# Reading the interface of a minibinder for a baseplate J protein

The target is a baseplate J/gp47 family protein from Clostridium sp. JS66, possibly a single domain of it. The site spans target helices and nearby loops, and the binder, an 86-residue minibinder, meets it with two helices.

Target sequence: MFLNDKTIRPLTDKVEVKAPLTVSYSINLTYYISNDNLGMIERIQNEVNTAIQDFILWQKSKIGRDINPSILISNIVSAGASRADVISPIFTSLADNQVASLNTTTINYGGTIYG

Starting binder: GEEEEDEGELSEEEKQEIKKKMEDNLFNFKTKMRKLLAKMLAAMEKAKKDGPEAVEKVIEKYMRKMEKIKKKYRKKQKKYAKLLKQ

Predicted structure:
Amino acid sequence: MFLNDKTIRPLTDKVEVKAPLTVSYSINLTYYISNDNLGMIERIQNEVNTAIQDFILWQKSKIGRDINPSILISNIVSAGASRADVISPIFTSLADNQVASLNTTTINYGGTIYG
Amino acid sequence: GEEEEDEGELSEEEKQEIKKKMEDNLFNFKTKMRKLLAKMLAAMEKAKKDGPEAVEKVIEKYMRKMEKIKKKYRKKQKKYAKLLKQ
Repeated sequence: MFLNDKTIRPLTDKVEVKAPLTVSYSINLTYYISNDNLGMIERIQNEVNTAIQDFILWQKSKIGRDINPSILISNIVSAGASRADVISPIFTSLADNQVASLNTTTINYGGTIYG
Repeated sequence: GEEEEDEGELSEEEKQEIKKKMEDNLFNFKTKMRKLLAKMLAAMEKAKKDGPEAVEKVIEKYMRKMEKIKKKYRKKQKKYAKLLKQ
């Protein structure tokens, strides 16, 4: 009968040690949808929102992952947007003990454009 | 808009067929772009051990591929949009 393997308390310093440092970033962007996609605008807007969430999850999923706005733009364009103008984030190199943490988001739909 | 296909108004069925082609073109574009994005992200992870210049080369390579797909997509969408306005 084994009463208490809890006396072999796991090393709490092992559990608490080396939590990654957070590097805060914010998303502030405006995206546009082509005039050629009238009738699909709401669908594309929804897919852009999903793509931005995919970026947020991907960005925080690995320690030491640089914050690169080109990847965010690629996600948005792959969802069907024609263009994205990203004010933030800017490129930020992360050390191998740092992980990105999203602070605020401002996502503007700028309307339709030719192209 | 001075093409030979400007001889008359499109029927409602013809307009719906073109709209469906535009939707299919968008779907095909998104599918190709998502596959390419996934490949770029995986290649970036592999290039990390070779330094930041290697990672930048991966990004540039895949963005050129994405631009090609985008140009083909936009050419088709402009063609279909023109037909709907004619």

All structures and outcomes here come from computation, and no affinity has been measured. Each mutant is made from, and compared with, the best design so far. Substitutions always refer to the binder.

## 1. E23D, K30E and Q77I

Binder Glu23 grazes target Met40 and Arg43. Binder Lys30 forms a salt bridge with target Glu47 and rests on Ala79, while binder Gln77 hydrogen-bonds to target Asn37. Are these substitutions likely to make the binder stickier?

Result: No, it is predicted to be far less sticky. The binder shifts, and none of the new residues holds a contact. Repulsion from target Glu47 may contribute, but the three effects cannot be separated.

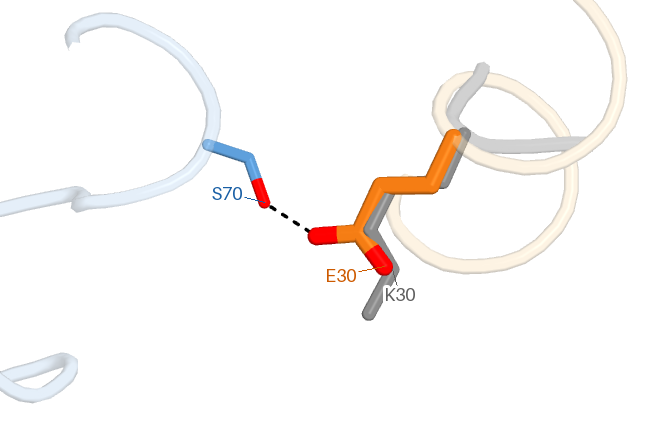
K30E near target Ser70, with the old binder overlaid on the new pose; in close-ups the old side chain is gray, the new one orange and target residues blue. In every panel, a dashed line is a polar contact in that particular model; the text follows the consensus of the predictions, so the two can differ.

## 2. L41Q

Binder Leu41, in helix 1, lies against target Trp58 and Ile71. How does L41Q change affinity?

Result: It probably raises it, and L41Q is carried forward. Gln41 touches only target Trp58. Elsewhere, binder Phe29 meets target Ser78, and binder Lys48 gains a salt bridge to target Asp66 and a hydrogen bond to the Leu94 backbone. The benefit may therefore come from how the whole helix settles.

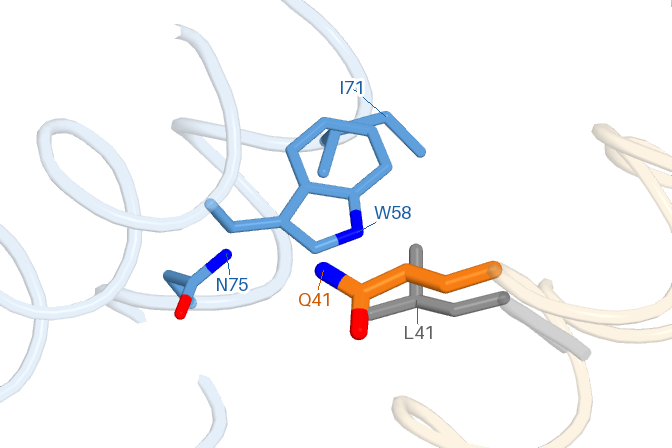
L41Q with target Trp58, Ile71 and Asn75.

## 3. K30Y and L37W

Binder Lys30 pairs with target Glu47 and touches Ala79, close to the like charge of Arg43. Binder Leu37 rests on target Asn75. Gain, loss or no change from K30Y and L37W?

Result: A large predicted loss. No reliable binding arrangement emerges. Two bulky rings on the contact face of helix 1 may be more than it can accommodate.

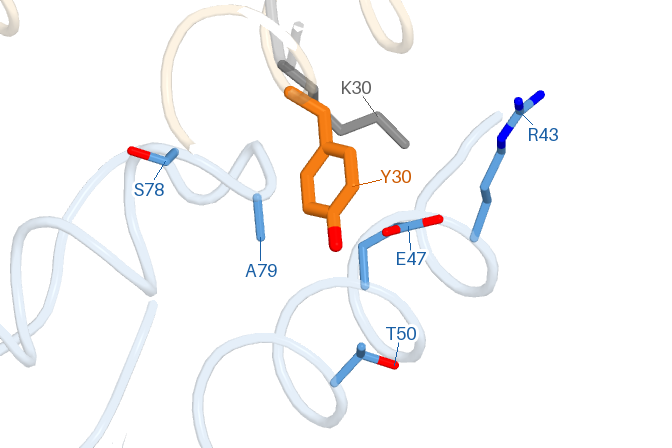
K30Y overlaid on the earlier pose, with target Arg43, Glu47 and Ala79.

## 4. M33S, K48L and K78Y

Binder Met33 sits on target Ser78, and binder Lys78 on target Asp36. Binder Lys48 bonds to target Asp66 and the backbones of Gly64 and Leu94. Is this a gain-of-affinity combination?

Result: No, predicted affinity falls sharply. Ser33 and Tyr78 keep their partners, while Leu48 has none. The lost polar bonds are the most visible change, but shrinking Met33 could matter as much or more.

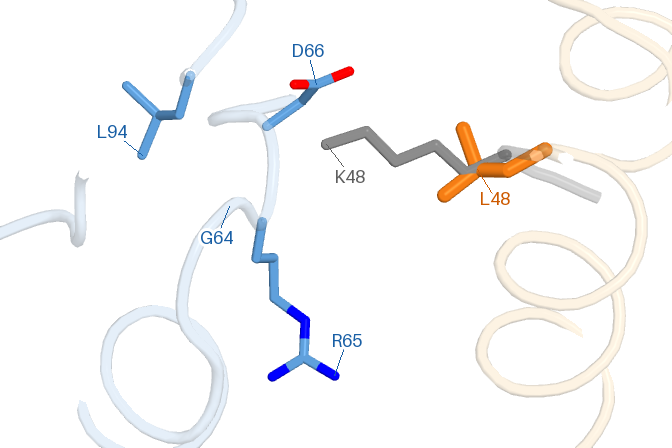
K48L with target Gly64, Asp66 and Leu94.

## 5. F29Y and P52R

Binder Phe29 leans on target Ser78, while binder Pro52, in helix 2, has no lasting contact. Rate F29Y with P52R: helps, hurts or neutral?

Result: The pair is predicted to help, and both are kept. Tyr29 retains the packing and adds a hydrogen bond to the backbone of target Val77. Arg52 reaches target Phe91 and hydrogen-bonds to Ser93. Either addition could account for the gain.

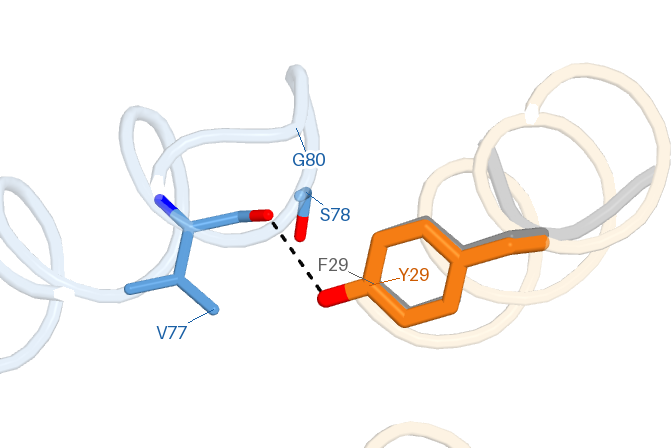
F29Y with target Val77, Ser78 and Gly80.

## 6. Y29L and R52K

Binder Tyr29 engages target Val77 and Ser78, and binder Arg52 engages target Phe91 and Ser93. Are Y29L and R52K likely to make the binder stickier?

Result: No, likely much less sticky. The complex cannot be modelled with confidence. Leucine lacks tyrosine's ring and hydroxyl, and lysine lacks arginine's flat, multiply bonding tip, so either could be responsible.

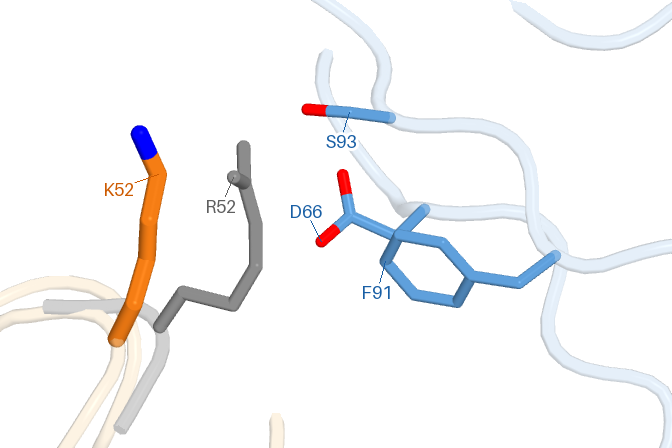
R52K overlaid on the earlier pose, with target Asp66, Phe91 and Ser93.

## 7. M33H

Binder Met33 lies against Ser78 in a target helix. How does M33H change affinity?

Result: It probably lowers it. His33 touches target Ser74 and Ser78 and hydrogen-bonds to the latter, so lost contacts are not the explanation. A flexible, nonpolar chain may fit here better than a polar group that must shed water.

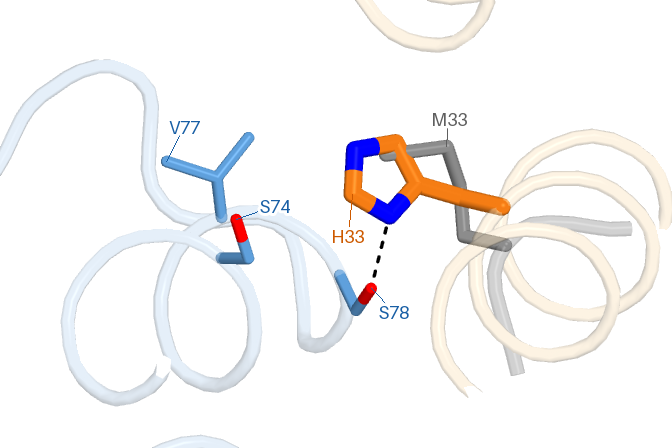
M33H with target Ser74, Val77 and Ser78.

## 8. Y29F, E45M and K78N

Binder Tyr29 bonds to the target Val77 backbone, binder Glu45 forms salt bridges with target Lys62 and Arg65, and binder Lys78 brushes target Asp36. Gain, loss or no change?

Result: A large computed loss. Phe29 and Met45 still pack against the target but give up their polar bonds. A new hydrogen bond from Asn78 to target Asp36 apparently cannot compensate.

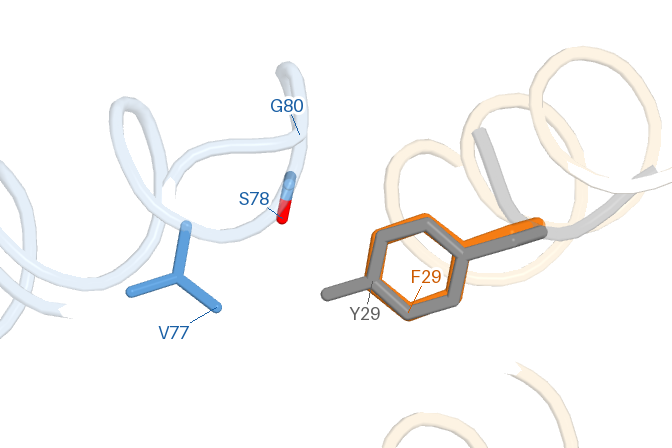
Y29F with target Val77, Ser78 and Gly80.

## 9. M33R and M66N

Binder Met33 rests on target Ser78, and binder Met66, in helix 2, lightly touches target Ser74 and Ser78. Are M33R and M66N a gain-of-affinity pair?

Result: No, they greatly reduce predicted affinity. The mutant finds no convincing placement. Burying charged and polar groups against this uncharged stretch is plausibly costly, in keeping with the other mutants at position 33.

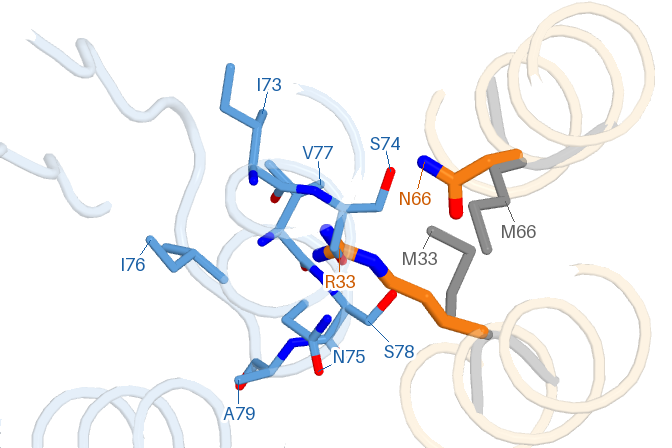
M33R and M66N overlaid on the earlier pose, with target Ser74, Val77 and Ser78.

## 10. Y73Q

Binder Tyr73, in helix 2, hydrogen-bonds to target Asn37. Rate Y73Q: helps, hurts or neutral?

Result: About neutral in the prediction, so Tyr73 stays. Gln73 only skims target Asn37, and binder Lys70 leaves target Val77, while binder Gln77 gains contact with target Asp36. The tyrosine's bond seems dispensable.

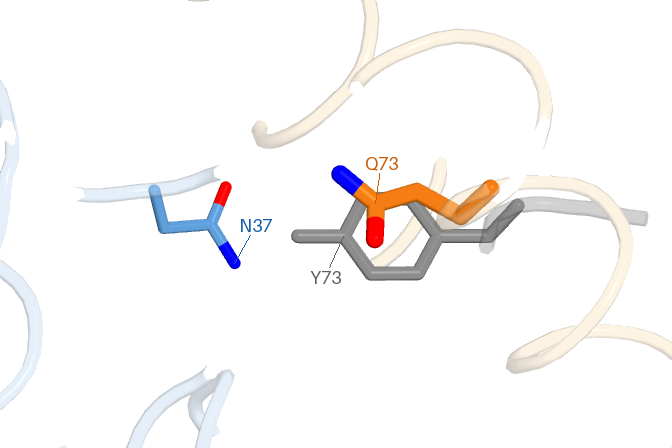
Y73Q with target Asn37.

## 11. M22Y, L26I and Y29R

Along helix 1, binder Met22 grazes target Asp36 and Met40, binder Leu26 packs against target Met40 and Ile44, and binder Tyr29 holds target Val77 and Ser78. Are these substitutions likely to make the binder stickier?

Result: No, likely far less sticky. The modelled placement is unreliable. Reshaping a hydrophobic contact while replacing the tyrosine may loosen this end of the interface, though no single cause is isolated.

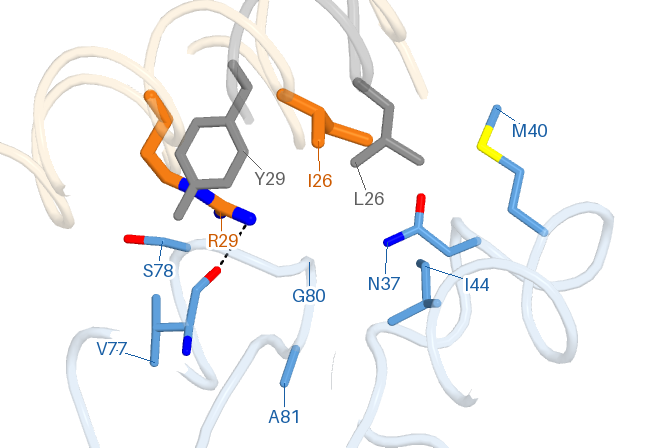
Y29R and L26I with target Met40, Ile44, Val77 and Ser78.

## 12. E23K, Y29E and Q41T

Binder Glu23 touches target Met40 and forms a salt bridge with Arg43. Binder Tyr29 contacts target Val77 and Ser78, and binder Gln41 contacts target Trp58. How do these substitutions change affinity?

Result: They probably lower it greatly. Lys23 puts a positive charge beside target Arg43 and Glu29 loses hold of the target, while Thr41 stays on target Trp58. The first two are the likelier causes.

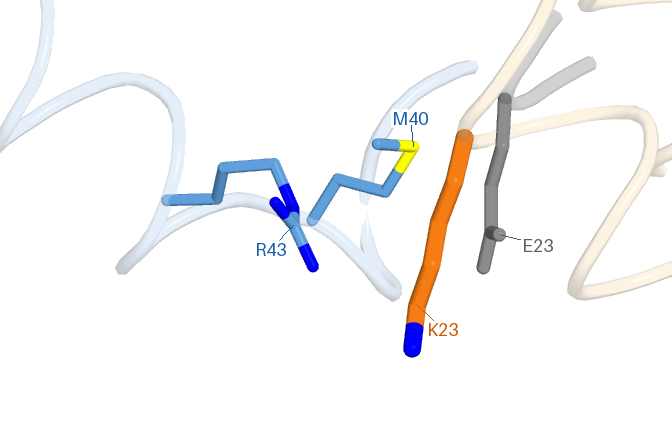
E23K with target Met40 and Arg43.

## 13. Y29F, L37M and K70I

Binder Tyr29 bonds to the target Val77 backbone, and binder Leu37 rests on target Asn75. Binder Lys70 touches target Val77 and bonds to the Ser82 backbone. Gain, loss or no change?

Result: A predicted loss. All three new residues pack against the target, but Phe29 and Ile70 cannot form the side-chain hydrogen bonds. Binder Arg74 switches from target Gly115 to Ser82. Packing alone may be a poor replacement for these polar links.

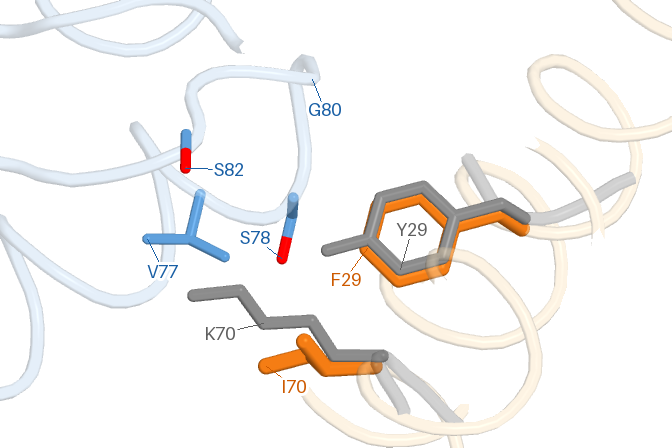
Y29F and K70I with target Val77, Ser78 and Ser82.

## 14. M22E

Binder Met22 makes only glancing contact with target Asp36 and Met40. Is M22E a gain-of-affinity substitution?

Result: No, computed affinity drops steeply. Glu22 has no stable partner, binder Leu26 comes off target Met40 and Ile44, and binder Gln77 loses target Asn37. This spot may prefer a flexible, uncharged side chain, and an acid could also be repelled by target Asp36.

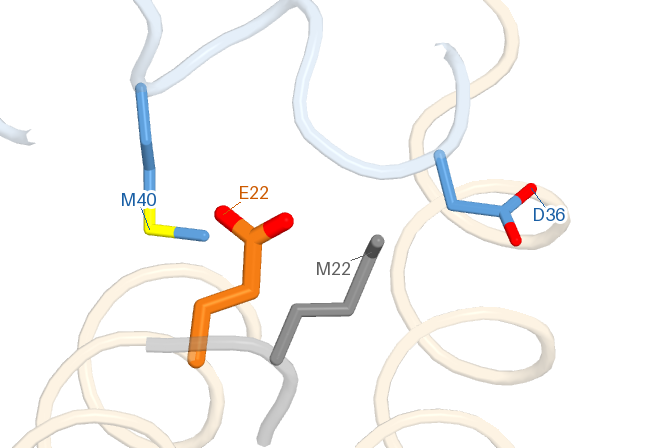
M22E with target Asp36 and Met40.

## 15. R74K

Binder Arg74 lies against Gly115, the last target residue shown, and bonds to its backbone. Rate R74K: helps, hurts or neutral?

Result: Predicted to be roughly neutral, so Arg74 stays. Lys74 loses the packing but keeps the hydrogen bond, suggesting that either long, positive side chain serves.

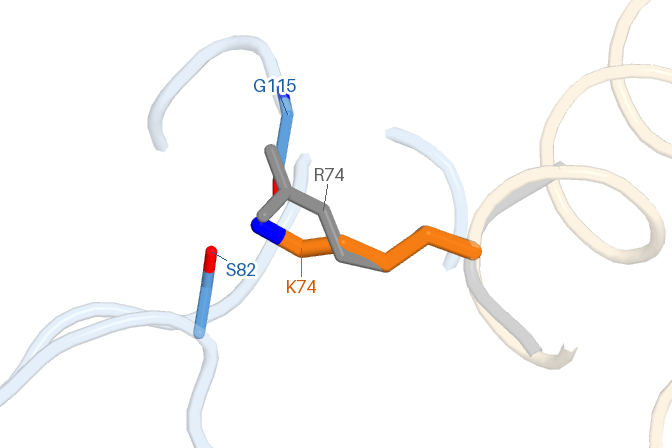
R74K with target Ser82 and Gly115.

## 16. K48G and E56F

Binder Lys48 bonds to the target Gly64 backbone and pairs with Asp66, while binder Glu56 has no regular partner. Are K48G and E56F likely to make the binder stickier?

Result: No, stickiness is likely about unchanged, and neither is kept. Gly48 loses both bonds, but Phe56 meets target Phe91 and binder Arg52 moves from there to target Asp66. Either the new contacts compensate or Lys48 matters little, which cautions against blaming K48L for the outcome of mutant 4.

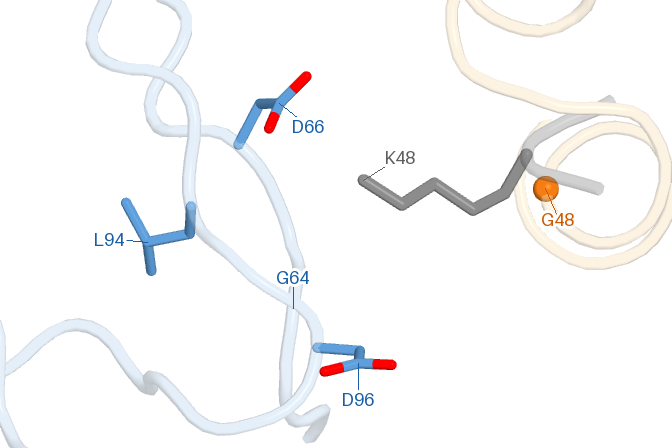
K48G with target Gly64, Asp66 and Leu94.

## 17. F27T, K30I and K78R

Binder Phe27 has no persistent contact. Binder Lys30 pairs with target Glu47 and touches Ala79, and binder Lys78 brushes target Asp36. How do these substitutions change affinity?

Result: They probably raise it, and all three are kept. Thr27 hydrogen-bonds to target Arg43, which binder Glu23 and Leu26 also engage in new ways. Ile30 packs against target Glu47 and Ala79, and Arg78 skims target Asp36, Tyr114 and Gly115. A compact, uncharged residue at 30 may let Arg43 settle in, but the credit cannot be divided.

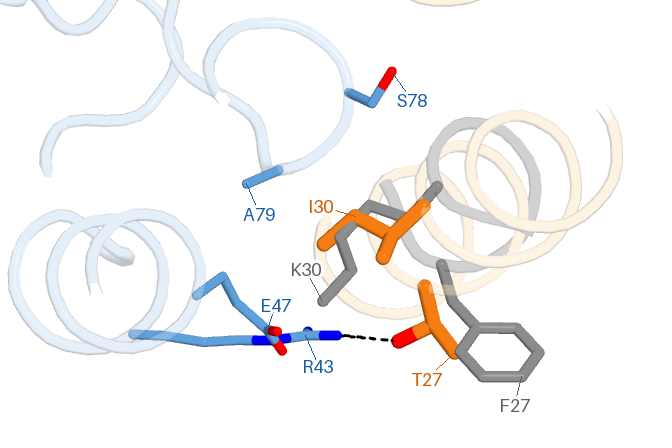
K30I and F27T with target Arg43, Glu47 and Ala79.

## 18. Q77Y

Binder Gln77 hydrogen-bonds to target Asn37. Gain, loss or no change from Q77Y?

Result: A large predicted loss. Tyr77 packs against target Asp36 and Met40 and bonds to the Asp36 backbone, but the link to Asn37 is gone. Isoleucine lost the same link in mutant 1, suggesting that glutamine's amide suits this loop.

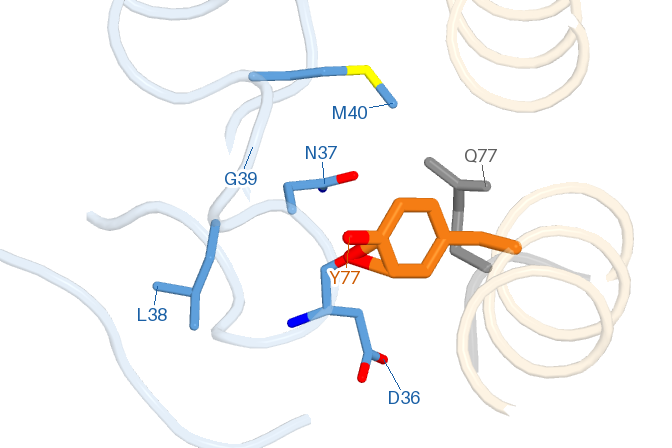
Q77Y with target Asp36, Asn37 and Met40.

## What this target wants from a binder

The best design is mutant 17, which carries F27T, F29Y, K30I, L41Q, P52R and K78R and is predicted to bind far better than the starting design.

Final binder: GEEEEDEGELSEEEKQEIKKKMEDNLTNYITKMRKLLAKMQAAMEKAKKDGREAVEKVIEKYMRKMEKIKKKYRKKQRKYAKLLKQ

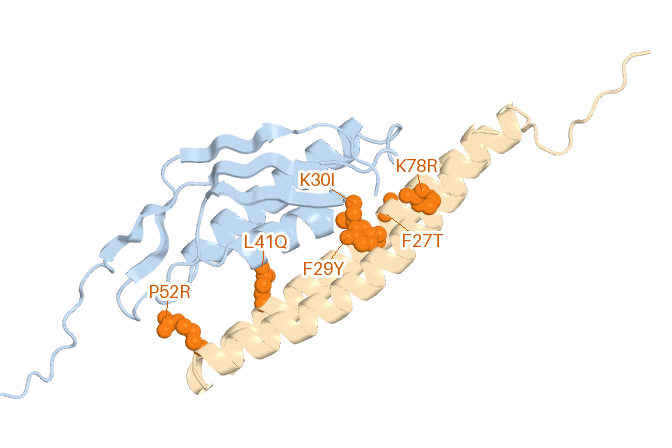
The final complex, with the target pale blue, the binder pale orange and side chains that differ from the start as orange spheres.

On binder helix 1, the predictions favor nonpolar packing: Leu26 on target Met40 and Ile44, Ile30 on target Ala79, Met33 on target Ser78 and Leu37 on target Asn75. Binder Met40 and Met44, never varied, cover target Ile71.

Around this packing they favor well-placed polar groups. Binder Tyr29 bonds to the target Val77 backbone, Glu23 and Thr27 meet target Arg43, Gln41 lies on target Trp58, and Glu45 pairs with target Arg65. On helix 2, Arg52 pairs with target Asp66, Lys70 reaches the target Ser82 backbone and Gln77 bonds to target Asn37. Binder position 74 accepts arginine or lysine, and position 73 tolerates glutamine.

The clearest things to avoid, each tested alone, are glutamate at binder position 22, histidine at 33 and tyrosine at 77. Combined mutants also argue, less directly, against replacing Tyr29, adding bulky rings at 30 and 37, or facing target Arg43 or Glu47 with a like charge. Extra contacts alone do not ensure better predicted binding.